# Nanobody swaps against a Gammaproteobacteria nucleotidyltransferase

Target nucleotidyltransferase: MLLDALHAQKDAIHAACCQYGARRIRVFGSVARGEERPDSDIDFLVDFPRGYDLFAQRLPLAERLAEITGRQLDVIPEHELNRHIRARVLQEAVDL

Starting nanobody, numbered sequentially along the chain: QVQLQESGGGLEQAGDSLRLSCAASGLTVSTNRMGWFRQAPGKEREFVAYIHRNDLFTYYTNSVKGRFTISRDNAKNTVYLQMNSLKPEDTAVYYCARLRGFPGIRSPSGVDYWGQGTQVTVSS

Computed backbone of the complex, before any changes:
């Protein structure tokens, strides 16, 4: 299960979050539901403060996480989630 | 065999509104990373608006934030750019795009498929 592999890498993932200013990191989507395909993207939900720097924080974090996981992924700040899907995403999200 | 066809461009006055459409074939817009770029005369193609797969989030370049809205109609397999409060500096050819990933907003090289473009001209 990809979720198990992510938990095994949590020290490196948390270090990347610390380096780029994300306070909390969760997984949602197919990986959180255990429904991922071998080529599925990882959907990371992160806790960034409002006003974070996209180019100095969010995009480099995504690059570092891609190096750690070896997979395509997206890093999505919780406060930027589409309001119509937010509750569903938060309900299924799994802390790493 | 992916094709993106923009429409809805035209000549507008400053302050007017205009909606661009991008009809897609060969891909499903709802599960793809889609965006709008624009190219003003003598300038490089620049990012305007982005909509993430499954509508998870949207993102806008600072100069259009609050004035432009990207959306999609899944039944029509079409992406829209609603442009309000148009300014002369919005004058450009607007391109629909399918991006490989969100970091692709940094440069045109992150785009897999381009439309042919639609001209928007805003006079003062």
């Amino acid at each position: 299960m990809l979720l198990d592999a992510l938990h095994a890498q949590k020290d490196a993932i948390h270090a990347a979050c610390c380096q780029y200013g994300a306070r909390r990191i969760r997984v949602f989507g197919s990986v959180a539901r255990g429904e991922e395909r071998p080529d599925s993207d990882i959907d990371f939900l992160v806790d960034f403060p409002r006003g974070y720097d996209l180019f100095a924080q969010r995009l480099p974090l995504a690059e570092r996480l891609a190096e750690i996981t070896g997979r395509q992924l997206d890093v999505i700040p919780e406060h930027e989630l589409n309001r119509h899907i937010r509750a569903r995403v938060l309900q299924e999200a799994v802390d790493l | 065999q992916v094709q993106l066809q923009e429409s809805g461009g035209g000549l507008e006055q400053a302050g007017d509104s205009l909606r661009l459409s991008c009809a897609a074939s060969g891909l499903t817009v709802s599960t793809n990373r889609m965006g709008w770029f624009r190219q003003a005369p003598g300038k490089e193609r620049e990012f305007v608006a982005y909509i993430h797969r499954n509508d998870l989030f949207t993102y806008y370049t600072n100069s259009v934030k609050g004035r432009f809205t990207i959306s999609r109609d899944n039944a029509k397999n079409t992406v829209y750019l609603q442009m309000n409060s148009l300014k002369p500096e919005d004058t450009a050819v607007y391109y629909c795009a399918r991006l490989r990933g969100f970091p692709g907003i940094r440069s045109p090289s992150g785009v897999d498929y381009w439309g042919q473009g639609t001209q928007v001209t805003v006079s003062s």

Every structure and effect on binding described here comes from computation, not experiment.

## F57V

Q: Binder F57, in CDR2, packs against target R58 and I76. What happens with valine there?

A: Predicted affinity falls sharply, and no reliable pose emerges. In this sequence, the ring may supply packing that the smaller valine cannot replace. The starting design remains the baseline.

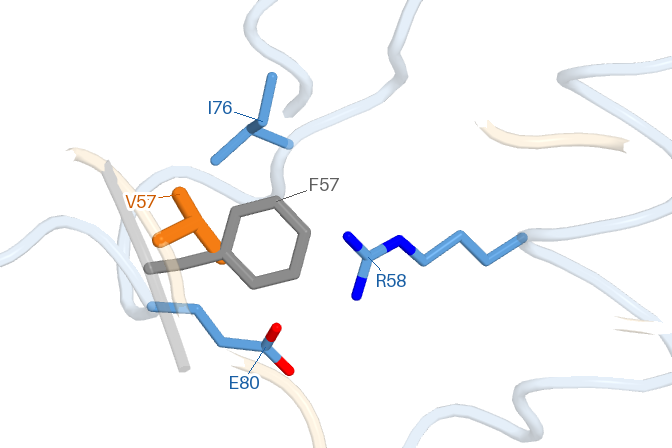
F57V near target R58, I76 and E80, with the old side chain gray, the new one orange and target residues blue. Dashes in these pictures mark polar contacts in a single prediction; the text counts only contacts that most of the models share.

## R53P and R106F

Q: Binder R53, in CDR2, forms salt bridges with target D41, D43 and D74. Binder R106, in CDR3, packs on target F55 and L59 and hydrogen-bonds to the F55 backbone. How do proline and phenylalanine fare in their places?

A: The design ranks far worse and cannot be placed confidently. Both swaps remove a positive charge and hydrogen-bond donors, so either could be responsible. Neither is kept.

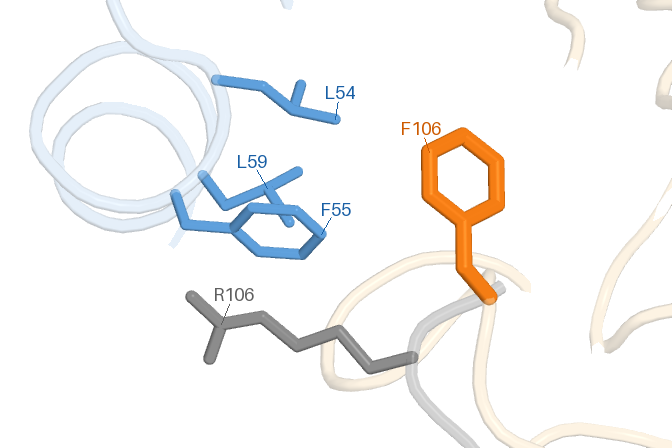
R106F laid onto the earlier pose, beside target L54, F55 and L59.

## F102Y and R106Y

Q: In CDR3, binder F102 rests on target L54, R58 and L59, while binder R106 meets target F55 and L59. What if both become tyrosine?

A: The pair is predicted to be strongly deleterious, leaving the pose uncertain. Hydroxyl groups may suit this largely nonpolar helical surface poorly, though the two effects cannot be separated. The baseline stands.

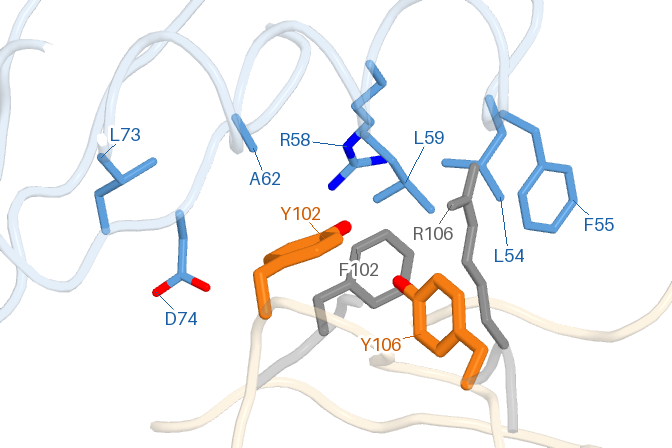
F102Y and R106Y laid onto the earlier pose, near target L54, F55, R58 and L59.

## L56V and T58I

Q: In CDR2, binder L56 packs on target F28, I76 and I85 and makes a backbone-to-backbone hydrogen bond with target N82. Binder T58 has no lasting contact. What do valine and isoleucine do here?

A: Predicted affinity rises. V56 keeps the leucine's contacts, I58 still has no steady partner, and binder R53 gains packing on target D41. The swaps may settle the loop's shape, but neither can be credited alone. Both enter the baseline.

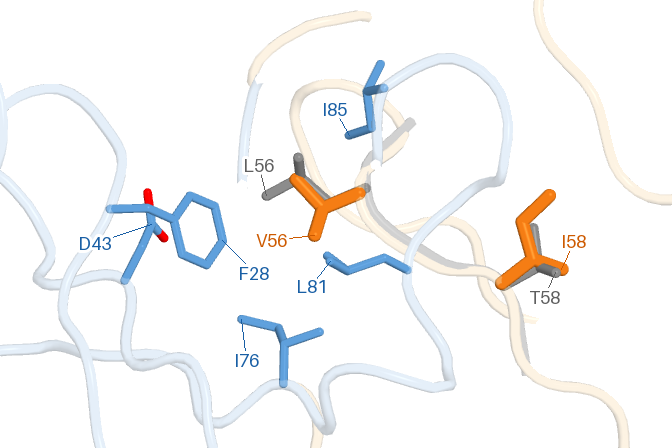
L56V and T58I with target F28, I76 and I85.

## F57V, G101T and R106F

Q: Binder F57 lies against target R58 and I76, and binder R106 against target F55 and L59. Binder G101, in CDR3, has no steady contact. What comes of swapping all three?

A: The combination is predicted to be neutral. V57 packs on target E80, while T101 and F106 find no steady partner. Binder H52, Y59 and F102 gain contacts with target I76, E80 and D74, respectively, but binder Y59 and F102 leave target L54, and binder R53 loses its salt bridge to target D41. Gains and losses seem to cancel, and the baseline is unchanged.

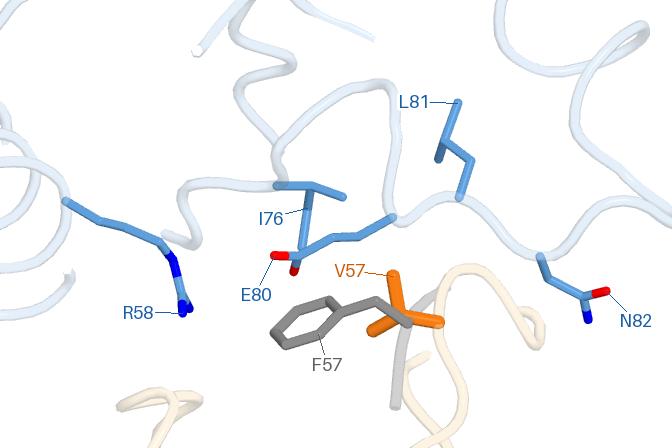
F57V among target R58, I76, E80 and N82.

## R106F

Q: Binder R106 packs on target F55 and L59. How does phenylalanine do as the only swap?

A: Predicted affinity decreases greatly, with no dependable pose. A ring seems a reasonable partner for these hydrophobic residues, so the contacts do not explain the result. The baseline keeps R106.

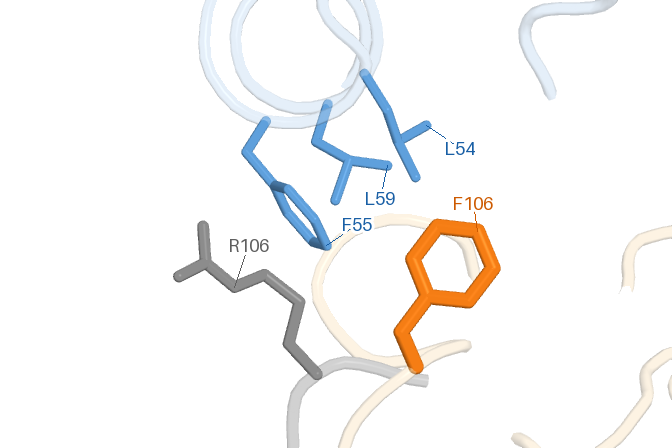
R106F laid onto the earlier pose, next to target L54, F55 and L59.

## G101T, R106F and P108L

Q: In CDR3, binder R106 touches target F55 and L59, while binder G101 and P108 have no regular partners. What follows from threonine at 101, phenylalanine at 106 and leucine at 108?

A: This design ranks better. F106 packs on target L54 and F55, T101 grazes target Q72, and L108 makes no steady contact. Binder Y59 and F102 give up packing on target L54, and F102 also on target L59. Since R106F alone ranked far worse, replacing the glycine and proline may reshape the loop to accommodate the ring. All three join the baseline.

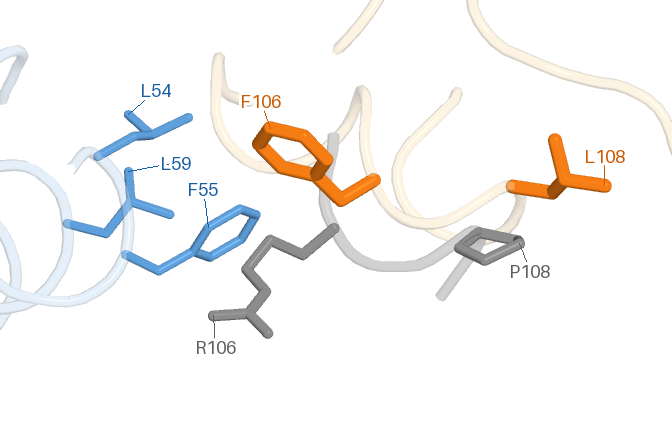
R106F and P108L with target L54, F55 and L59.

## R53K, F57L and Y59H

Q: In CDR2, binder R53 bridges to target D41, D43 and D74, binder F57 packs on target R58 and I76, and binder Y59 brushes target L54. How do three fairly conservative swaps fare?

A: Predicted affinity drops steeply, and the pose is unresolved. Lysine keeps the charge but may not span several carboxylates as arginine does; the other swaps could also contribute. None is carried forward.

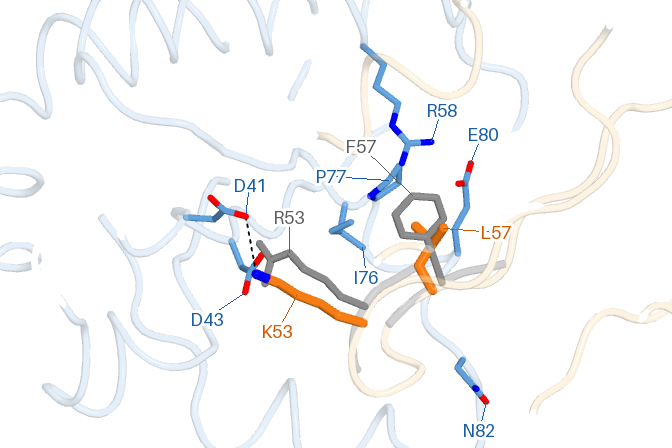
R53K and F57L near target D41, D43, R58 and I76.

## R53P, V56L and F106R

Q: Binder R53 pairs with the target's three aspartates, binder V56 packs on target F28, I76 and I85, and binder F106 on target L54 and F55. What if 53 becomes proline while the other two revert?

A: The set is predicted to be highly deleterious, and no convincing pose is found. Both restored residues were tolerated at the start, so suspicion falls on the proline, without proof. The baseline holds.

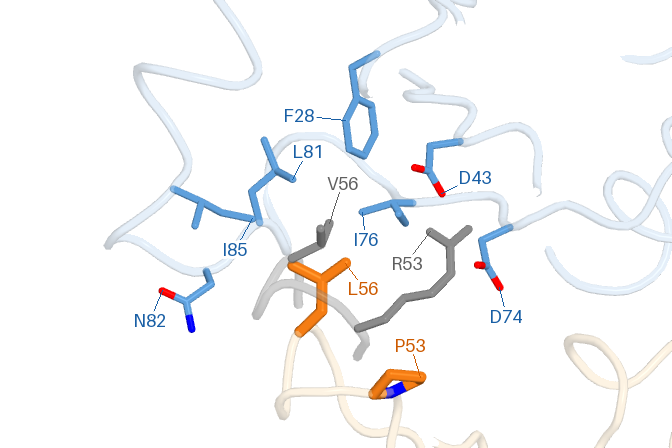
V56L and R53P with target F28, D43, D74 and I76.

## F57T and R100Y

Q: Binder F57 contacts target R58 and I76, and binder R100, in CDR3, only skims target Q72. What is the effect of threonine and tyrosine, respectively?

A: The design ranks much worse and has no trustworthy pose. A polar hydroxyl may be unwelcome beside target I76, or R100 may help shape its loop. Both swaps are dropped.

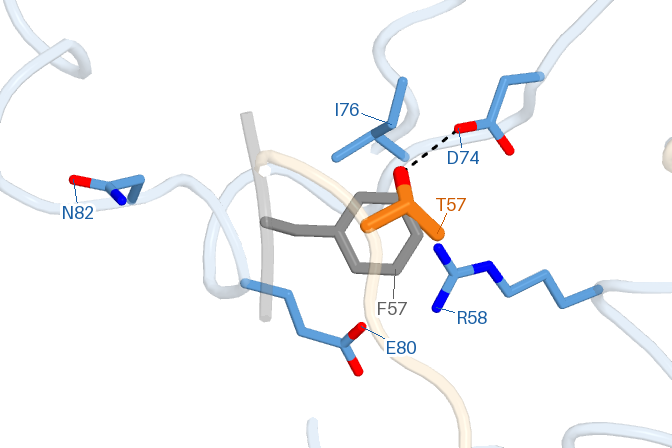
F57T beside target R58, I76 and E80.

## F57V

Q: Binder F57 still packs on target R58 and I76. What does valine alone do on the current baseline?

A: Predicted affinity increases. V57 packs on target I76 and E80, binder H52 reaches target I76, and binder Y59 hydrogen-bonds to target R58 and E80. Binder V56 loses target I85, and binder P103 loses target L59.

The smaller side chain may leave room for Y59 to engage. This same swap ranked far worse in the starting design, so its benefit apparently depends on the intervening changes. V57 becomes part of the baseline.

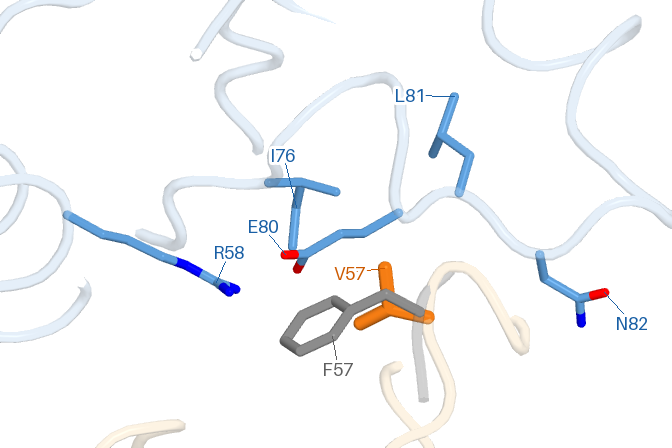
F57V with target R58, I76, E80 and N82.

## Y59G

Q: Binder Y59 now hydrogen-bonds to target R58 and E80 and packs on E80. What happens with glycine?

A: Predicted affinity falls a long way, and the model cannot settle on a pose. Glycine has no side chain to make these contacts and may also loosen the backbone. Y59 stays.

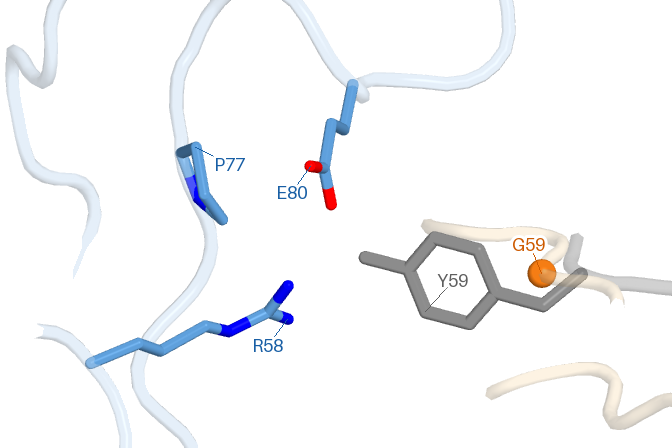
Y59G near target R58, P77 and E80.

## F102Q and F106V

Q: Binder F102 packs on target R58 and L59, and binder F106 on target L54, F55 and L59. How do glutamine at 102 and valine at 106 compare?

A: Together they are predicted to be strongly deleterious. Q102 hydrogen-bonds to target R58 and the V75 backbone and packs on target D74, while V106 has no steady contact. The backbone of binder P103 bonds to target R58, but binder Y59 loses its bond to that residue, and binder V57 leaves target E80. The new polar contacts probably cannot replace the lost hydrophobic packing. The baseline keeps both rings.

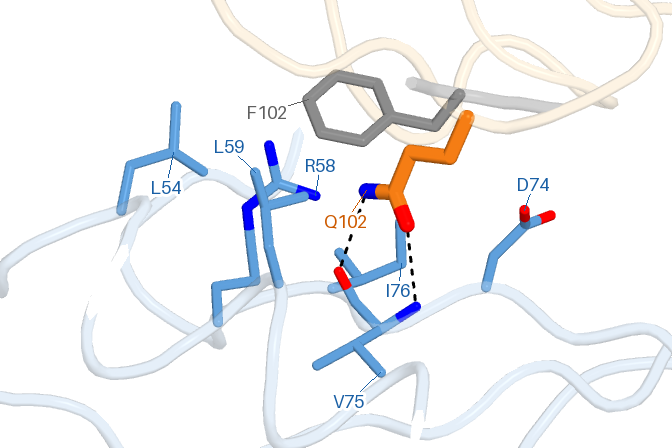
F102Q among target R58, L59, D74 and V75.

## D55F and F102Q

Q: Binder D55, in CDR2, makes a backbone hydrogen bond with target N82, and binder F102 rests on target R58 and L59. What results from phenylalanine at 55 and glutamine at 102?

A: The design ranks far worse. Binder F55 packs on target N82 without the hydrogen bond, and Q102 repeats its contacts with target R58, D74 and V75. Binder P103 again displaces Y59 as a hydrogen-bond partner of target R58. Binder I105 gains target F55, but binder F106 loses target L54 and F55. Glutamine may pull CDR3 off the hydrophobic patch, though it is not tested alone. Neither swap is retained.

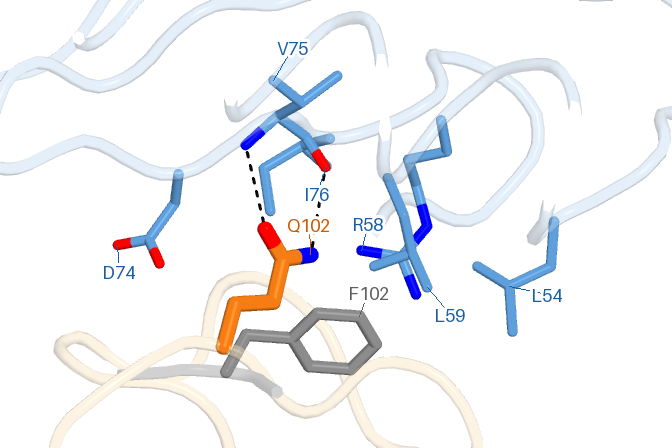
F102Q with target L54, R58, D74 and V75.

## Y59L and F106S

Q: Binder Y59 bonds to target R58 and E80, while binder F106 covers target L54, F55 and L59. What do leucine and serine bring?

A: Predicted affinity decreases sharply, with no credible pose. Leucine's side chain cannot hydrogen-bond, and serine offers little nonpolar surface, so both may be mismatched to their surroundings. The baseline is unchanged.

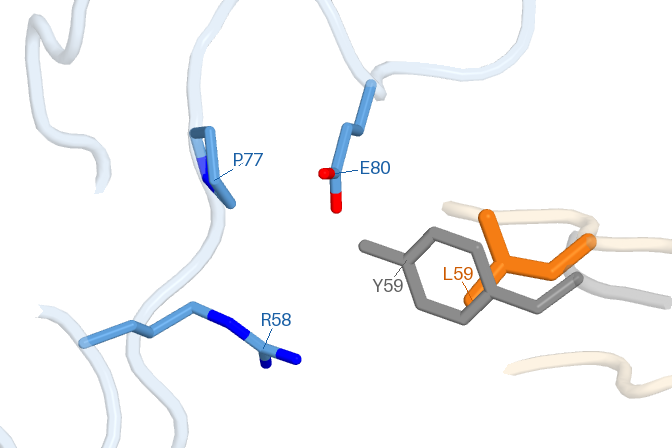
Y59L beside target R58, P77 and E80.

## R33K and R53T

Q: Binder R33, in CDR1, forms salt bridges with target D41 and D74. Binder R53 bridges to target D43 and D74 and packs on D41. How do lysine at 33 and threonine at 53 fare?

A: They rank much worse, and the binder's placement is uncertain. Losing one positive charge and reshaping the other probably leaves the acidic cluster poorly matched. Both arginines stay.

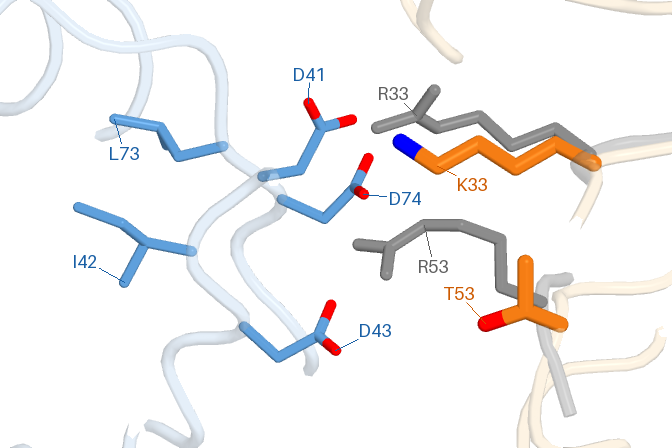
R33K and R53T laid onto the earlier pose, near target D41, D43 and D74.

## Y59S

Q: Binder Y59 engages target R58 and E80. What if a serine supplies the hydroxyl?

A: The swap is predicted to be highly deleterious. S59 hydrogen-bonds to target R58 but makes no contact with E80. Binder V56 regains target I85, and binder F102 and P103 reach target A62. Tyrosine's length and ring seem necessary to engage both charged partners, so it remains.

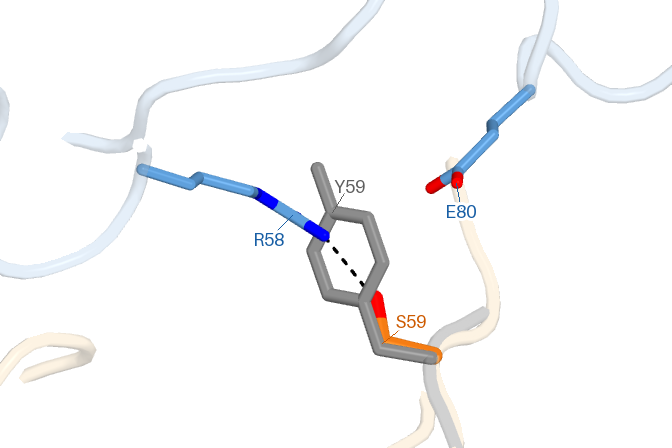
Y59S with target R58 and E80, the old binder laid onto the new pose.

## V57F and T101P

Q: Binder V57 packs on target I76 and E80, and binder T101 lightly touches target Q72. What comes of restoring phenylalanine at 57 and placing proline at 101?

A: Predicted affinity falls heavily, and no pose is well supported. Phenylalanine undoes an earlier predicted gain, and proline may distort CDR3, but their shares are unknown. The baseline holds.

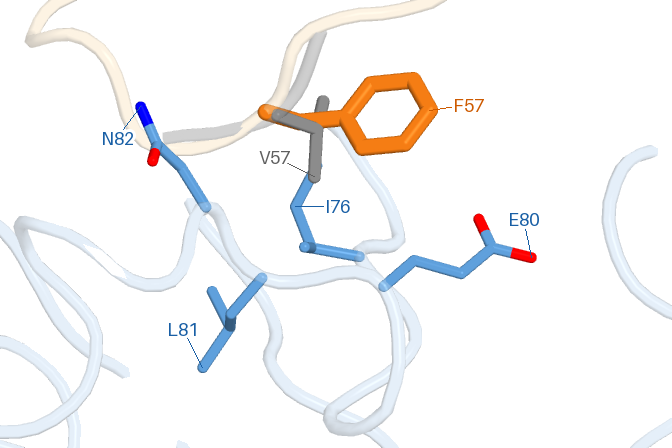
V57F laid onto the earlier pose, near target I76, E80 and N82.

## R53P

Q: Binder R53 packs on target D41 and forms salt bridges with target D43 and D74. What does proline do on its own?

A: The design ranks far worse. P53 has no steady contact, and binder H52 loses its hydrogen bond to target D74. Binder F102 shifts from target L59 to D74, and binder F106 loses target F55. The arginine likely anchors the binder, with effects reaching into CDR3. R53 is kept.

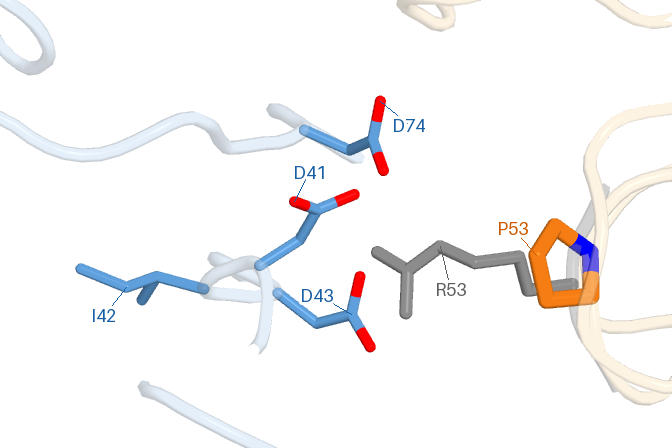
R53P with target D41, D43 and D74.

## The final design

The best design carries L56V, F57V, T58I, G101T, R106F and P108L. It ranks far better than the start, and its interface is predicted with confidence.

Final nanobody: QVQLQESGGGLEQAGDSLRLSCAASGLTVSTNRMGWFRQAPGKEREFVAYIHRNDVVIYYTNSVKGRFTISRDNAKNTVYLQMNSLKPEDTAVYYCARLRTFPGIFSLSGVDYWGQGTQVTVSS

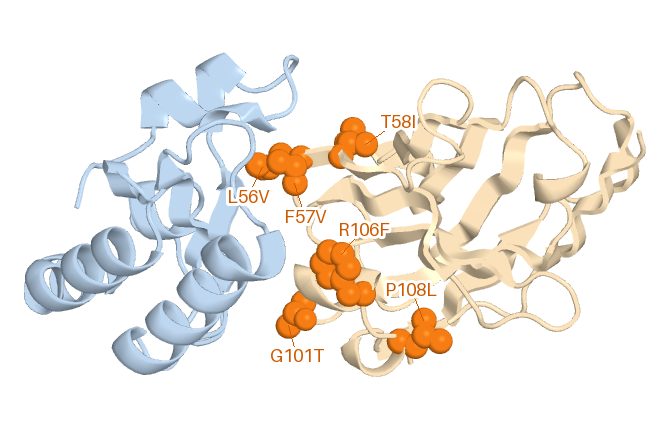
The final complex, with the target pale blue, the binder pale orange and side chains that differ from the start as orange spheres.

## What this target wants

The predictions favor arginines at binder positions 33 and 53, facing the acidic cluster of target D41, D43 and D74, with binder H52 hydrogen-bonding to D74. The evidence is clearest for R53.

In CDR2, they favor compact hydrophobic side chains at 56 and 57, against target F28, I76 and E80, along with backbone hydrogen bonds from binder 55 and 56 to target N82. Position 59 does best as tyrosine, reaching both target R58 and E80.

In CDR3, they favor phenylalanines at 102 and 106, covering the helical patch of target L54, F55, R58 and L59. Context matters: F106 ranks better only in the company of T101 and L108, and V57 only once the other retained swaps are present.

The predictions argue against removing the charge at 53 or shortening the side chain at 59. Designs that exchange the CDR3 rings for small or polar residues also rank worse, even when they add hydrogen bonds.